# Editing a minibinder against a LysR family transcriptional regulator

The target is a LysR family transcriptional regulator from Pseudomonadota.

Target sequence: MSDAVDPGPLRLDPVADDPLVLIVPPARPLAEKQEVAFAAVLNEPLVALYQTSALQQHIEQHAAELGQALNVRVRMSHFAGLCEMVAHGAGGAILPRVIAERYRQRYSFAVIGLQDRWAQRRLCLCYQDDASLSPAMRRLLEWLRQP

Starting binder sequence: SLVARLREAGYTAIIWIRYDDEPRSFAFIAATRDGEPPYLFGLSGDLDPEERASLRALFLDLARRHGIPVDEDALAAFDDDDDD

Here is the predicted structure of the unmutated complex.
Amino acid sequence: MSDAVDPGPLRLDPVADDPLVLIVPPARPLAEKQEVAFAAVLNEPLVALYQTSALQQHIEQHAAELGQALNVRVRMSHFAGLCEMVAHGAGGAILPRVIAERYRQRYSFAVIGLQDRWAQRRLCLCYQDDASLSPAMRRLLEWLRQP
Amino acid sequence: SLVARLREAGYTAIIWIRYDDEPRSFAFIAATRDGEPPYLFGLSGDLDPEERASLRALFLDLARRHGIPVDEDALAAFDDDDDD
């Protein structure tokens, strides 16, 4: 995807949470935690997606911002493979909570929150909130903001 | 582009739905025209298939909570048709 044209100042109104989480084999000591800092994950053996994944690149960029690299033992093409490998004890993995919870019905692993703000992702309405905001735009925002 | 086509079809209010920590990642566009209820369009990015599925699941949950109609066939076609 080429660089997007900057549309000017943007407002971001959160409408849903979509956090990243750590999953680990149930026998790992981290499995007893409800949440951990990403820095603690850097010392764990991990199963990860290939770096062609934009999500995986994003995660690895955050490791690099800490001056570190993930300890990746195995790379997989799909989240199902990550979840299966974690269930068989190959290491931990980082993925969206929604995906982890779906595969928890099939595979046994612990789901552990990540404390870091970048991992606590939110889907947001993104629009220019200035004097040009039309009545149609205001109605659309009102519909999307209602709980 | 999808936005240009939507404007040619008369959609006058167009909102991006994206992550707050990835400013250039786009999930969906919500749009409305001529006083109609909003319609949600999928916008595919450079996403893994299950990332798209995760975003679709969250998007469908968002639409259901707000009573917004969703055309699942259009969403599926849009996910597969991320053309230049």

All structures and binding outcomes here are computed predictions, not measurements.

## Candidate 1: Y19Q + R24H

Tyr19, in the binder's first strand, hydrogen-bonds to target Asp18 and Arg121 and rests against both and Leu123. Binder loop residue Arg24 has no lasting target contact. Is this variant a stronger binder than the starting design?

Prediction: No, weaker. Gln19 keeps only the hydrogen bond to Asp18, and His24 stays unengaged. Losing the ring's packing is a plausible cause, though the edits are not separated. The starting design remains the current lead.

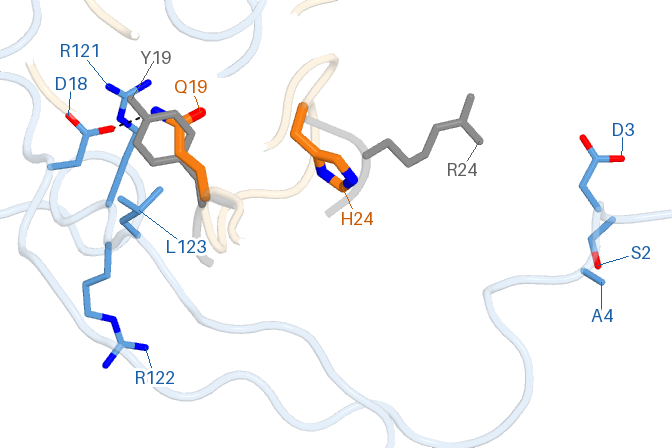
Y19Q + R24H is shown with target Asp18, Arg121 and Leu123, with old side chains gray, new ones orange and target residues blue. Throughout, dashed lines are the polar contacts of just the one model drawn; only those that persist from model to model count as bonds in the text.

## Candidate 2: E50W

Glu50, in the binder's second helix, lies against target Phe79 and Tyr103 and hydrogen-bonds to the latter. What would you expect from tryptophan here?

Prediction: Expect weaker binding, most likely, so the edit is dropped. Trp50 cannot be placed reliably; its large double ring may fit this site poorly.

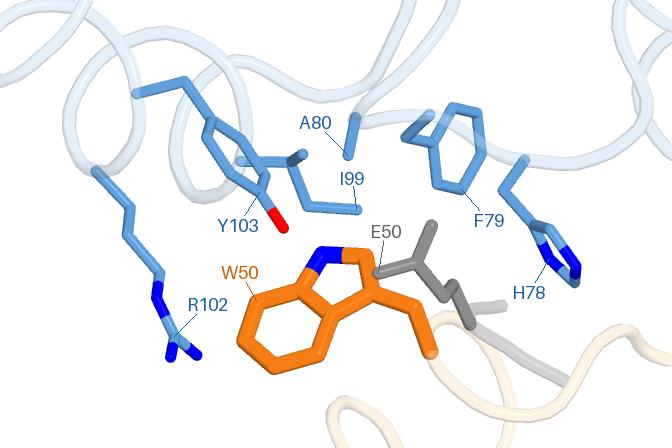
E50W is shown with target Phe79, Arg102 and Tyr103.

## Candidate 3: H66D

His66, also in the binder's second helix, touches target Leu144 and Gln146 and hydrogen-bonds to their backbone. Does the H66D variant hold the target more tightly?

Prediction: Seemingly not; its grip loosens greatly, and the current lead stands. The modelled arrangement is uncertain. Aspartate is shorter, negative and normally unable to donate a side-chain hydrogen bond, so it may be a poor partner for backbone carbonyls.

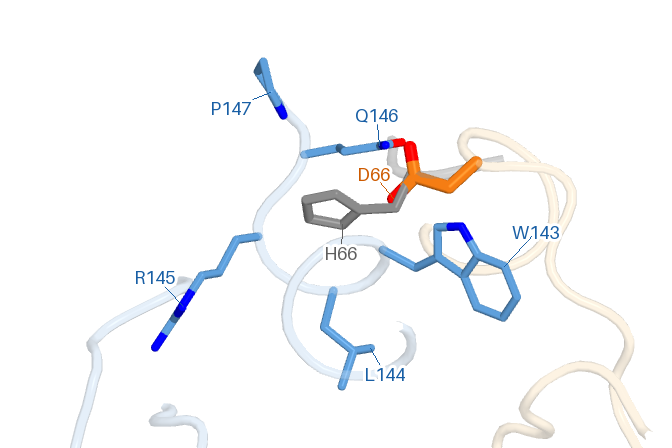
H66D is shown with target Trp143, Leu144 and Gln146.

## Candidate 4: E36V + S44Y + D46I

These edits fall in binder loops. Glu36 and Ser44 have no regular target partner, while Asp46 grazes target Ala54. How does this candidate compare with the current lead?

Prediction: It probably underperforms by a wide margin and is set aside. No dependable complex emerges, so contacts cannot explain the loss. More hydrophobic residues might disturb these loops, but no single edit can be blamed.

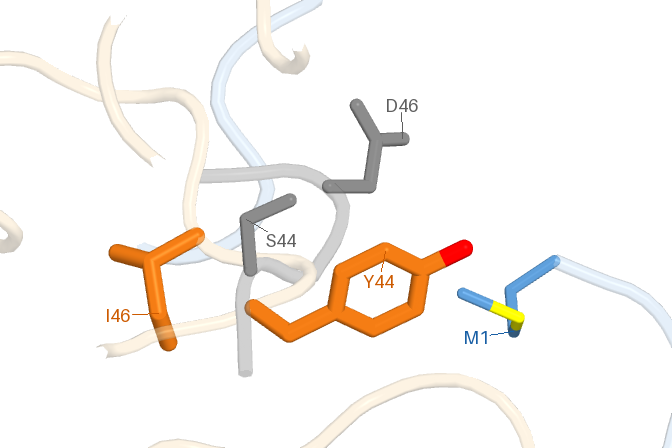
S44Y and D46I are shown with target Met1, the variant overlaid on the earlier design's pose.

## Candidate 5: E50H

Histidine replaces binder Glu50, the helix residue that meets target Phe79 and hydrogen-bonds to Tyr103. Would you estimate that this improves, impairs or maintains binding?

Prediction: It likely improves binding, and E50H is carried forward. His50 sits against target Leu49 and Phe79 and hydrogen-bonds to the backbone of Ser77. Binder Asp48 also gains a hydrogen bond to the backbone of target Ala54. A compact polar ring seems to suit this site better than glutamate or bulky tryptophan.

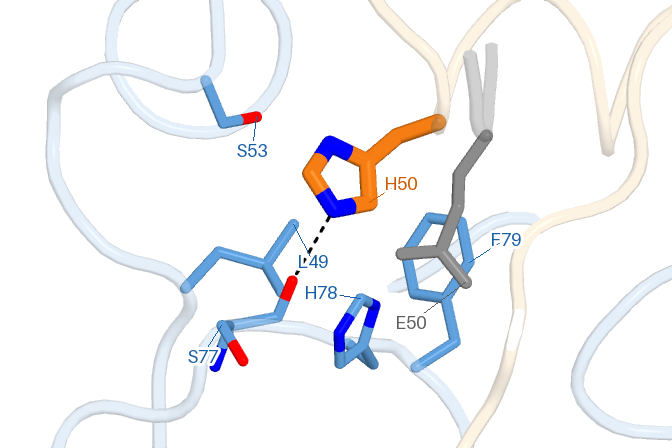
E50H is shown with target Leu49, Ser77 and Phe79, the old binder overlaid on the new pose.

## Candidate 6: A13F + D20Q

Ala13, in the binder's first strand, nestles against target Ala136, Met137 and Leu140. Binder loop residue Asp20 forms a salt bridge and backbone hydrogen bond with target Arg122 and touches Cys124. Should you expect a boost in binding?

Prediction: No, expect a steep decline; neither edit is kept. Phe13 finds no stable contact, and binder Ile15 loses target Leu125 and Leu141. Gln20 retains the backbone bond but not the salt bridge. Phenylalanine may be too large for alanine's niche, although the lost charge could contribute.

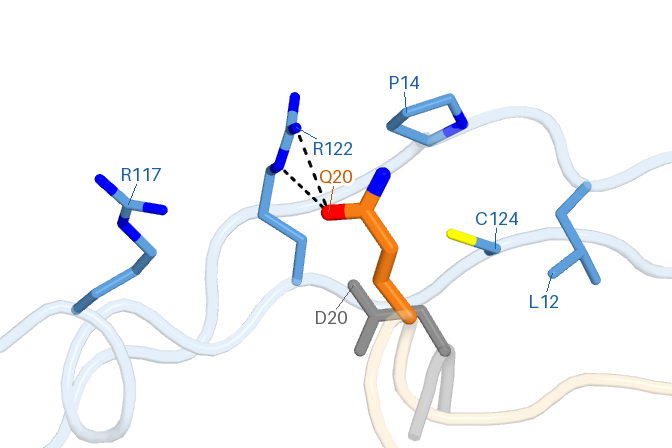
D20Q is shown with target Arg117, Arg122 and Cys124.

## Candidate 7: P38L + H50E

Binder loop residue Pro38 leans on target Leu140 and Trp143. Binder His50, which meets target Leu49, Ser77 and Phe79, reverts to glutamate. Is this variant a stronger binder than the current lead?

Prediction: No, weaker, so Pro38 and His50 stay. The binder shifts, and Leu38 loses proline's contacts. Glu50 regains target Tyr103 and adds a salt bridge to Arg102. Undoing E50H probably explains some of the decline, and the lost proline packing may add to it.

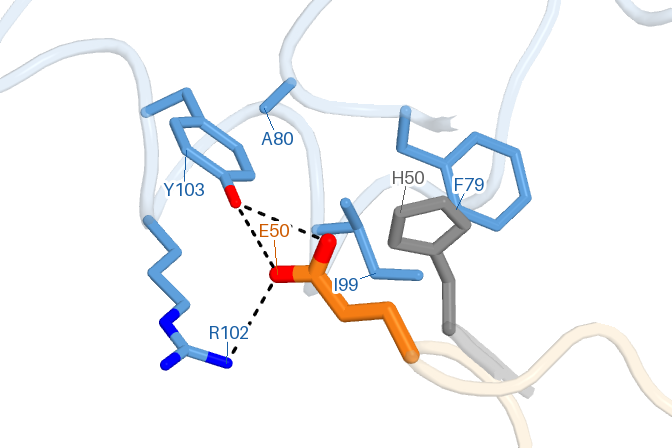
H50E is shown with target Phe79, Arg102 and Tyr103, the old binder overlaid on the new pose.

## Candidate 8: F28M

Phe28, in the binder's second strand, touches target Leu123 in the current lead. What would you expect if it became methionine?

Prediction: Expect weaker binding, probably; Phe28 is retained. Met28 makes no persistent target contact, although binder Leu55 now reaches Leu123. A rigid ring may fill this space better than a flexible chain.

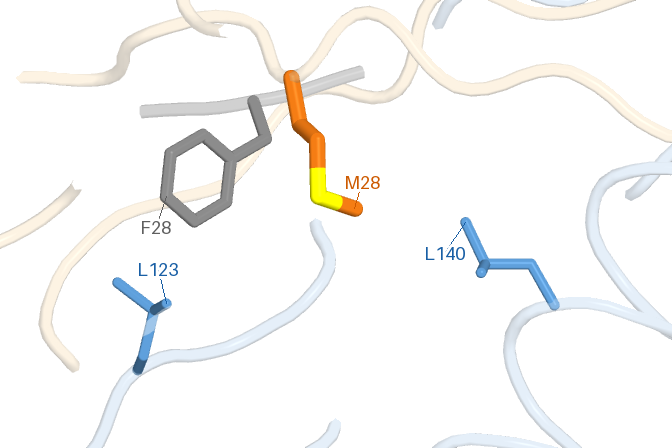
F28M is shown with target Leu123 and Leu140.

## Candidate 9: Y19F + P38K + D84A

Binder Tyr19 hydrogen-bonds to target Asp18 and lies against it, Arg121 and Leu123. Binder Pro38 contacts target Leu140 and Trp143, while the binder's terminal Asp84 has no settled partner. Does this variant hold on more tightly?

Prediction: Seemingly not; its grip loosens sharply, and the edits are discarded. Phe19 preserves the packing without the hydrogen bond, and neither Lys38 nor Ala84 engages the target. The binder shifts, its Ala13 losing target Ala136 and Leu140. Both candidates lacking Pro38 move, hinting that proline helps seat the binder, but neither isolates it.

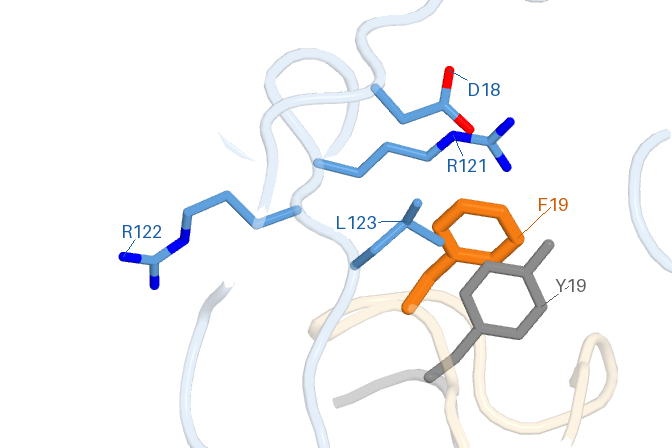
Y19F is shown with target Asp18, Arg121 and Leu123.

## Candidate 10: L62I

Leu62, in the binder's second helix, only brushes target Val15. How does isoleucine here compare with the current lead?

Prediction: It probably underperforms by far, so Leu62 stays. Ile62 contacts target Ala16, and small gains appear elsewhere. These contacts do not explain the drop.

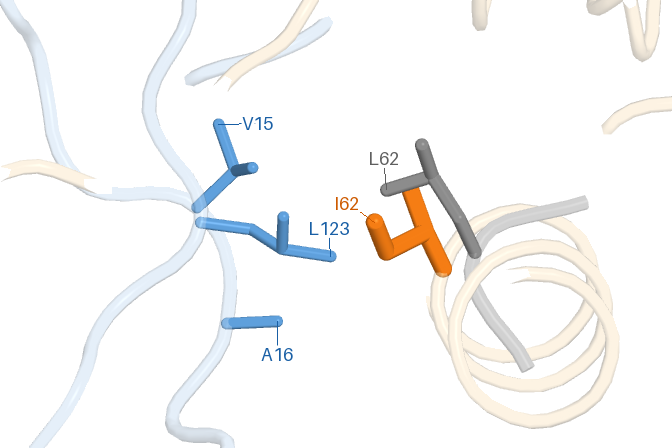
L62I is shown with target Val15, Ala16 and Leu123.

## Candidate 11: I17K + A31H + L62Q

Ile17, in the binder's first strand, presses against target Leu123 and Leu125. Binder Ala31, in the second strand, and Leu62 lightly touch target Leu140 and Val15, respectively. Do these edits improve, impair or maintain binding?

Prediction: They likely impair it severely and are not kept. The binder's placement is unreliable. Burying lysine's charge among leucines is a reasonable suspect, though the other edits may share responsibility.

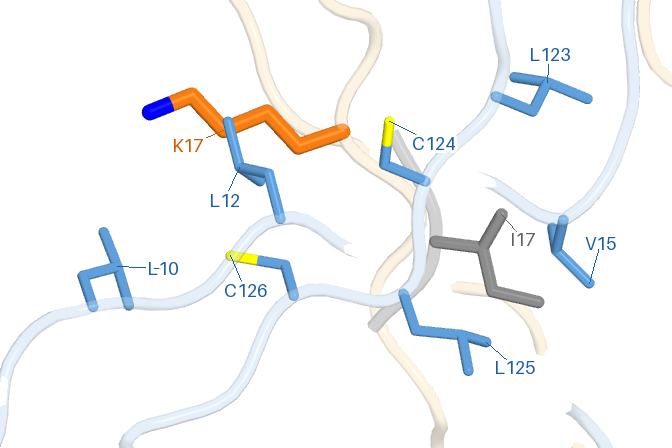
I17K is shown with target Leu123 and Leu125, the variant overlaid on the earlier design's pose.

## Candidate 12: W16E + D71T

Trp16, in the binder's first strand, pairs backbone to backbone with target Cys126. Binder loop residue Asp71 has no consistent target contact. Should you expect these edits to boost binding?

Prediction: Yes, a boost is likely, and both join E50H in the current lead. Glu16 keeps the backbone hydrogen bond, Thr71 remains unengaged, and binder Asp48 gains packing and a hydrogen bond with target Ser53. Strand pairing apparently does not need tryptophan, but neither edited residue's contacts explain the gain.

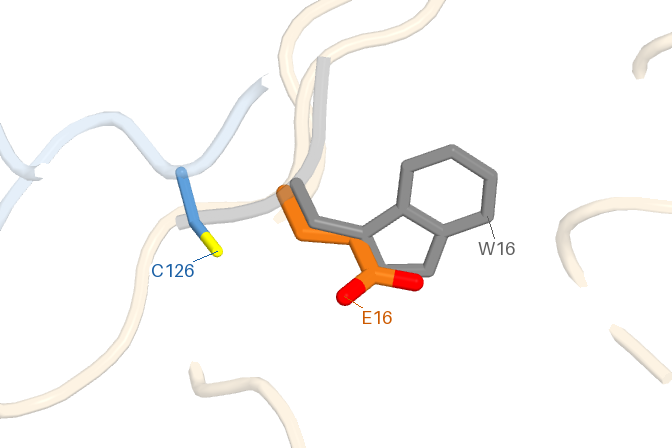
W16E is shown with target Cys126.

## Candidate 13: L58E

Leu58, in the binder's second helix, fits against target Asp18, Val98 and Leu123. Is the L58E variant a stronger binder than the current lead?

Prediction: No, much weaker, and the edit is dropped. Glu58 gives up that packing and brings a negative charge close to Asp18. Repulsion and lost hydrophobic contact probably act together.

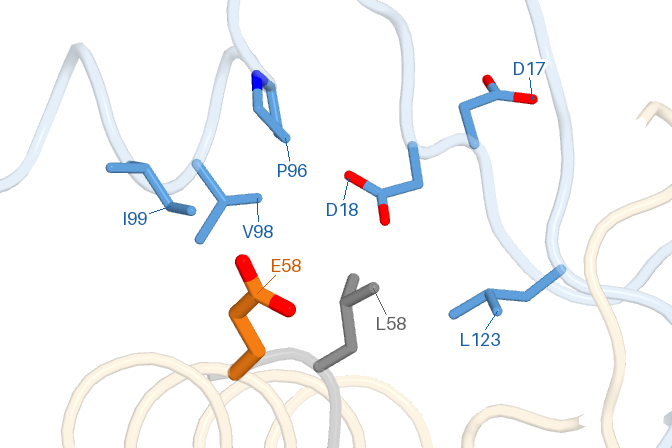
L58E is shown with target Asp18, Val98 and Leu123.

## Candidate 14: D20V + L62I

Binder Asp20 now forms salt bridges with target Arg117 and Arg122, bonds to the Arg122 backbone, and touches Arg122 and Cys124. Binder Leu62 still grazes target Val15. What would you expect from these edits?

Prediction: Expect roughly unchanged binding; the current lead stands. Val20 loses the salt bridges but keeps the backbone bond and packing, while Ile62 again reaches target Ala16. Since L62I alone fares so poorly in the earlier background, either D20V compensates or W16E + D71T changes its cost.

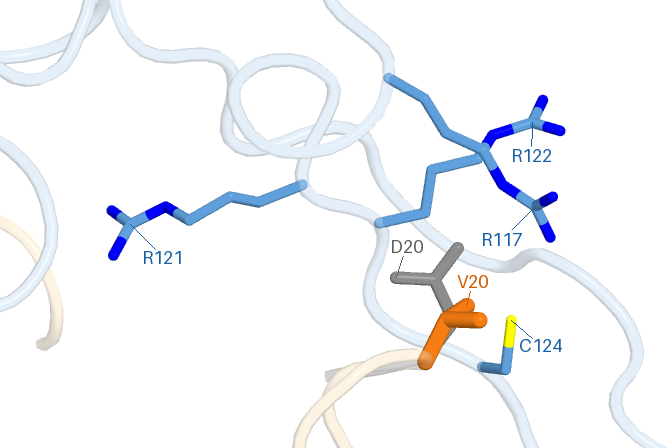
D20V is shown with target Arg117, Arg122 and Cys124.

## Candidate 15: D20E + A53E + L58I

Binder Asp20 engages target Arg117, Arg122 and Cys124. In the binder's second helix, Ala53 skims target Ile99 and Arg102, and Leu58 meets target Asp18, Val98 and Leu123. Does this variant hold the target more tightly?

Prediction: Seemingly yes, and all three edits are carried forward. Glu53 lies against target Ile99, Arg102 and Tyr103, with a salt bridge to Arg102 and a hydrogen bond to Tyr103. Glu20 preserves aspartate's contacts, Ile58 keeps Asp18 and Leu123, and binder Asp21 gains a salt bridge with target Arg117. The reach and charge of Glu53 offer a plausible explanation, but its contribution is not isolated.

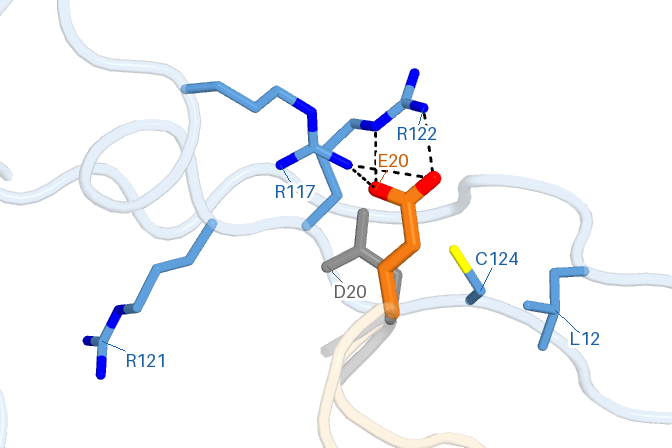
D20E is shown with target Arg117, Arg122 and Cys124.

## Candidate 16: T32E

Thr32, in the binder's second strand, rests on target Leu140. How does the T32E variant compare with the current lead?

Prediction: It probably underperforms, so Thr32 stays. Glu32 keeps Leu140 and adds a salt bridge to target Arg139, but binder Glu51 and Glu53 lose packing with target Leu55 and Arg102, respectively. The new bridge may not repay those changes or the loss of a strand-favoring threonine.

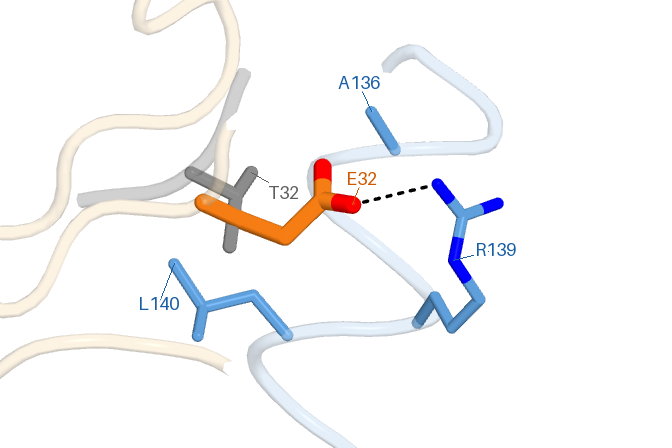
T32E is shown with target Ala136, Arg139 and Leu140.

## The resulting design: W16E + D20E + E50H + A53E + L58I + D71T

Candidate 15 is the best overall, predicted to bind far better than the starting design.

Final binder sequence: SLVARLREAGYTAIIEIRYEDEPRSFAFIAATRDGEPPYLFGLSGDLDPHERESLRAIFLDLARRHGIPVTEDALAAFDDDDDD

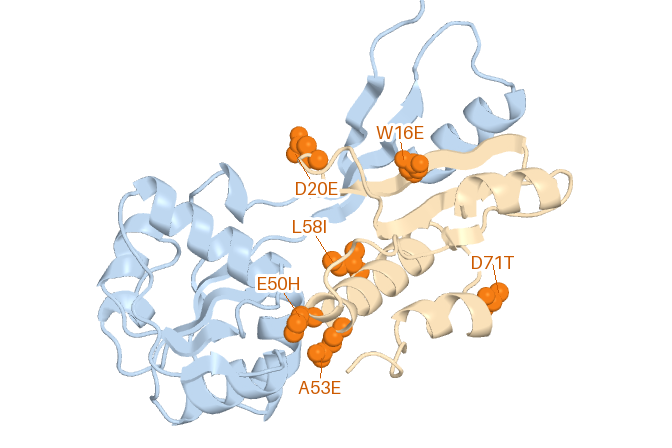
The whole final complex is shown with the target pale blue, the binder pale orange and side chains that differ from the start as orange spheres.

The predictions favor a binder strand and adjoining loop whose backbone, at positions 16, 18 and 20, pairs with target Cys126, Cys124 and Arg122. Around it, they favor small Ala13, hydrophobic Ile15 and Ile17, aromatic Phe28, Thr32 and rigid Pro38 near the target's nonpolar surface around Leu123, Leu125 and Leu140. Binder Tyr19 supplies a ring and a hydroxyl for target Asp18. Several of these preferences rest on combined edits or modelled contacts alone.

In the binder's second helix, they favor a compact polar ring at 50, a nonpolar side chain at 58 and a hydrogen-bonding histidine at 66. Acids at binder positions 20 and 53 complement target arginines, though the charge at 20 may be dispensable. The predictions argue against bulk at 13, tryptophan at 50, charge at 17, replacing Pro38, and acids at 32, 58 or 66. Even the conservative L62I can be costly, and a new salt bridge does not ensure better predicted binding.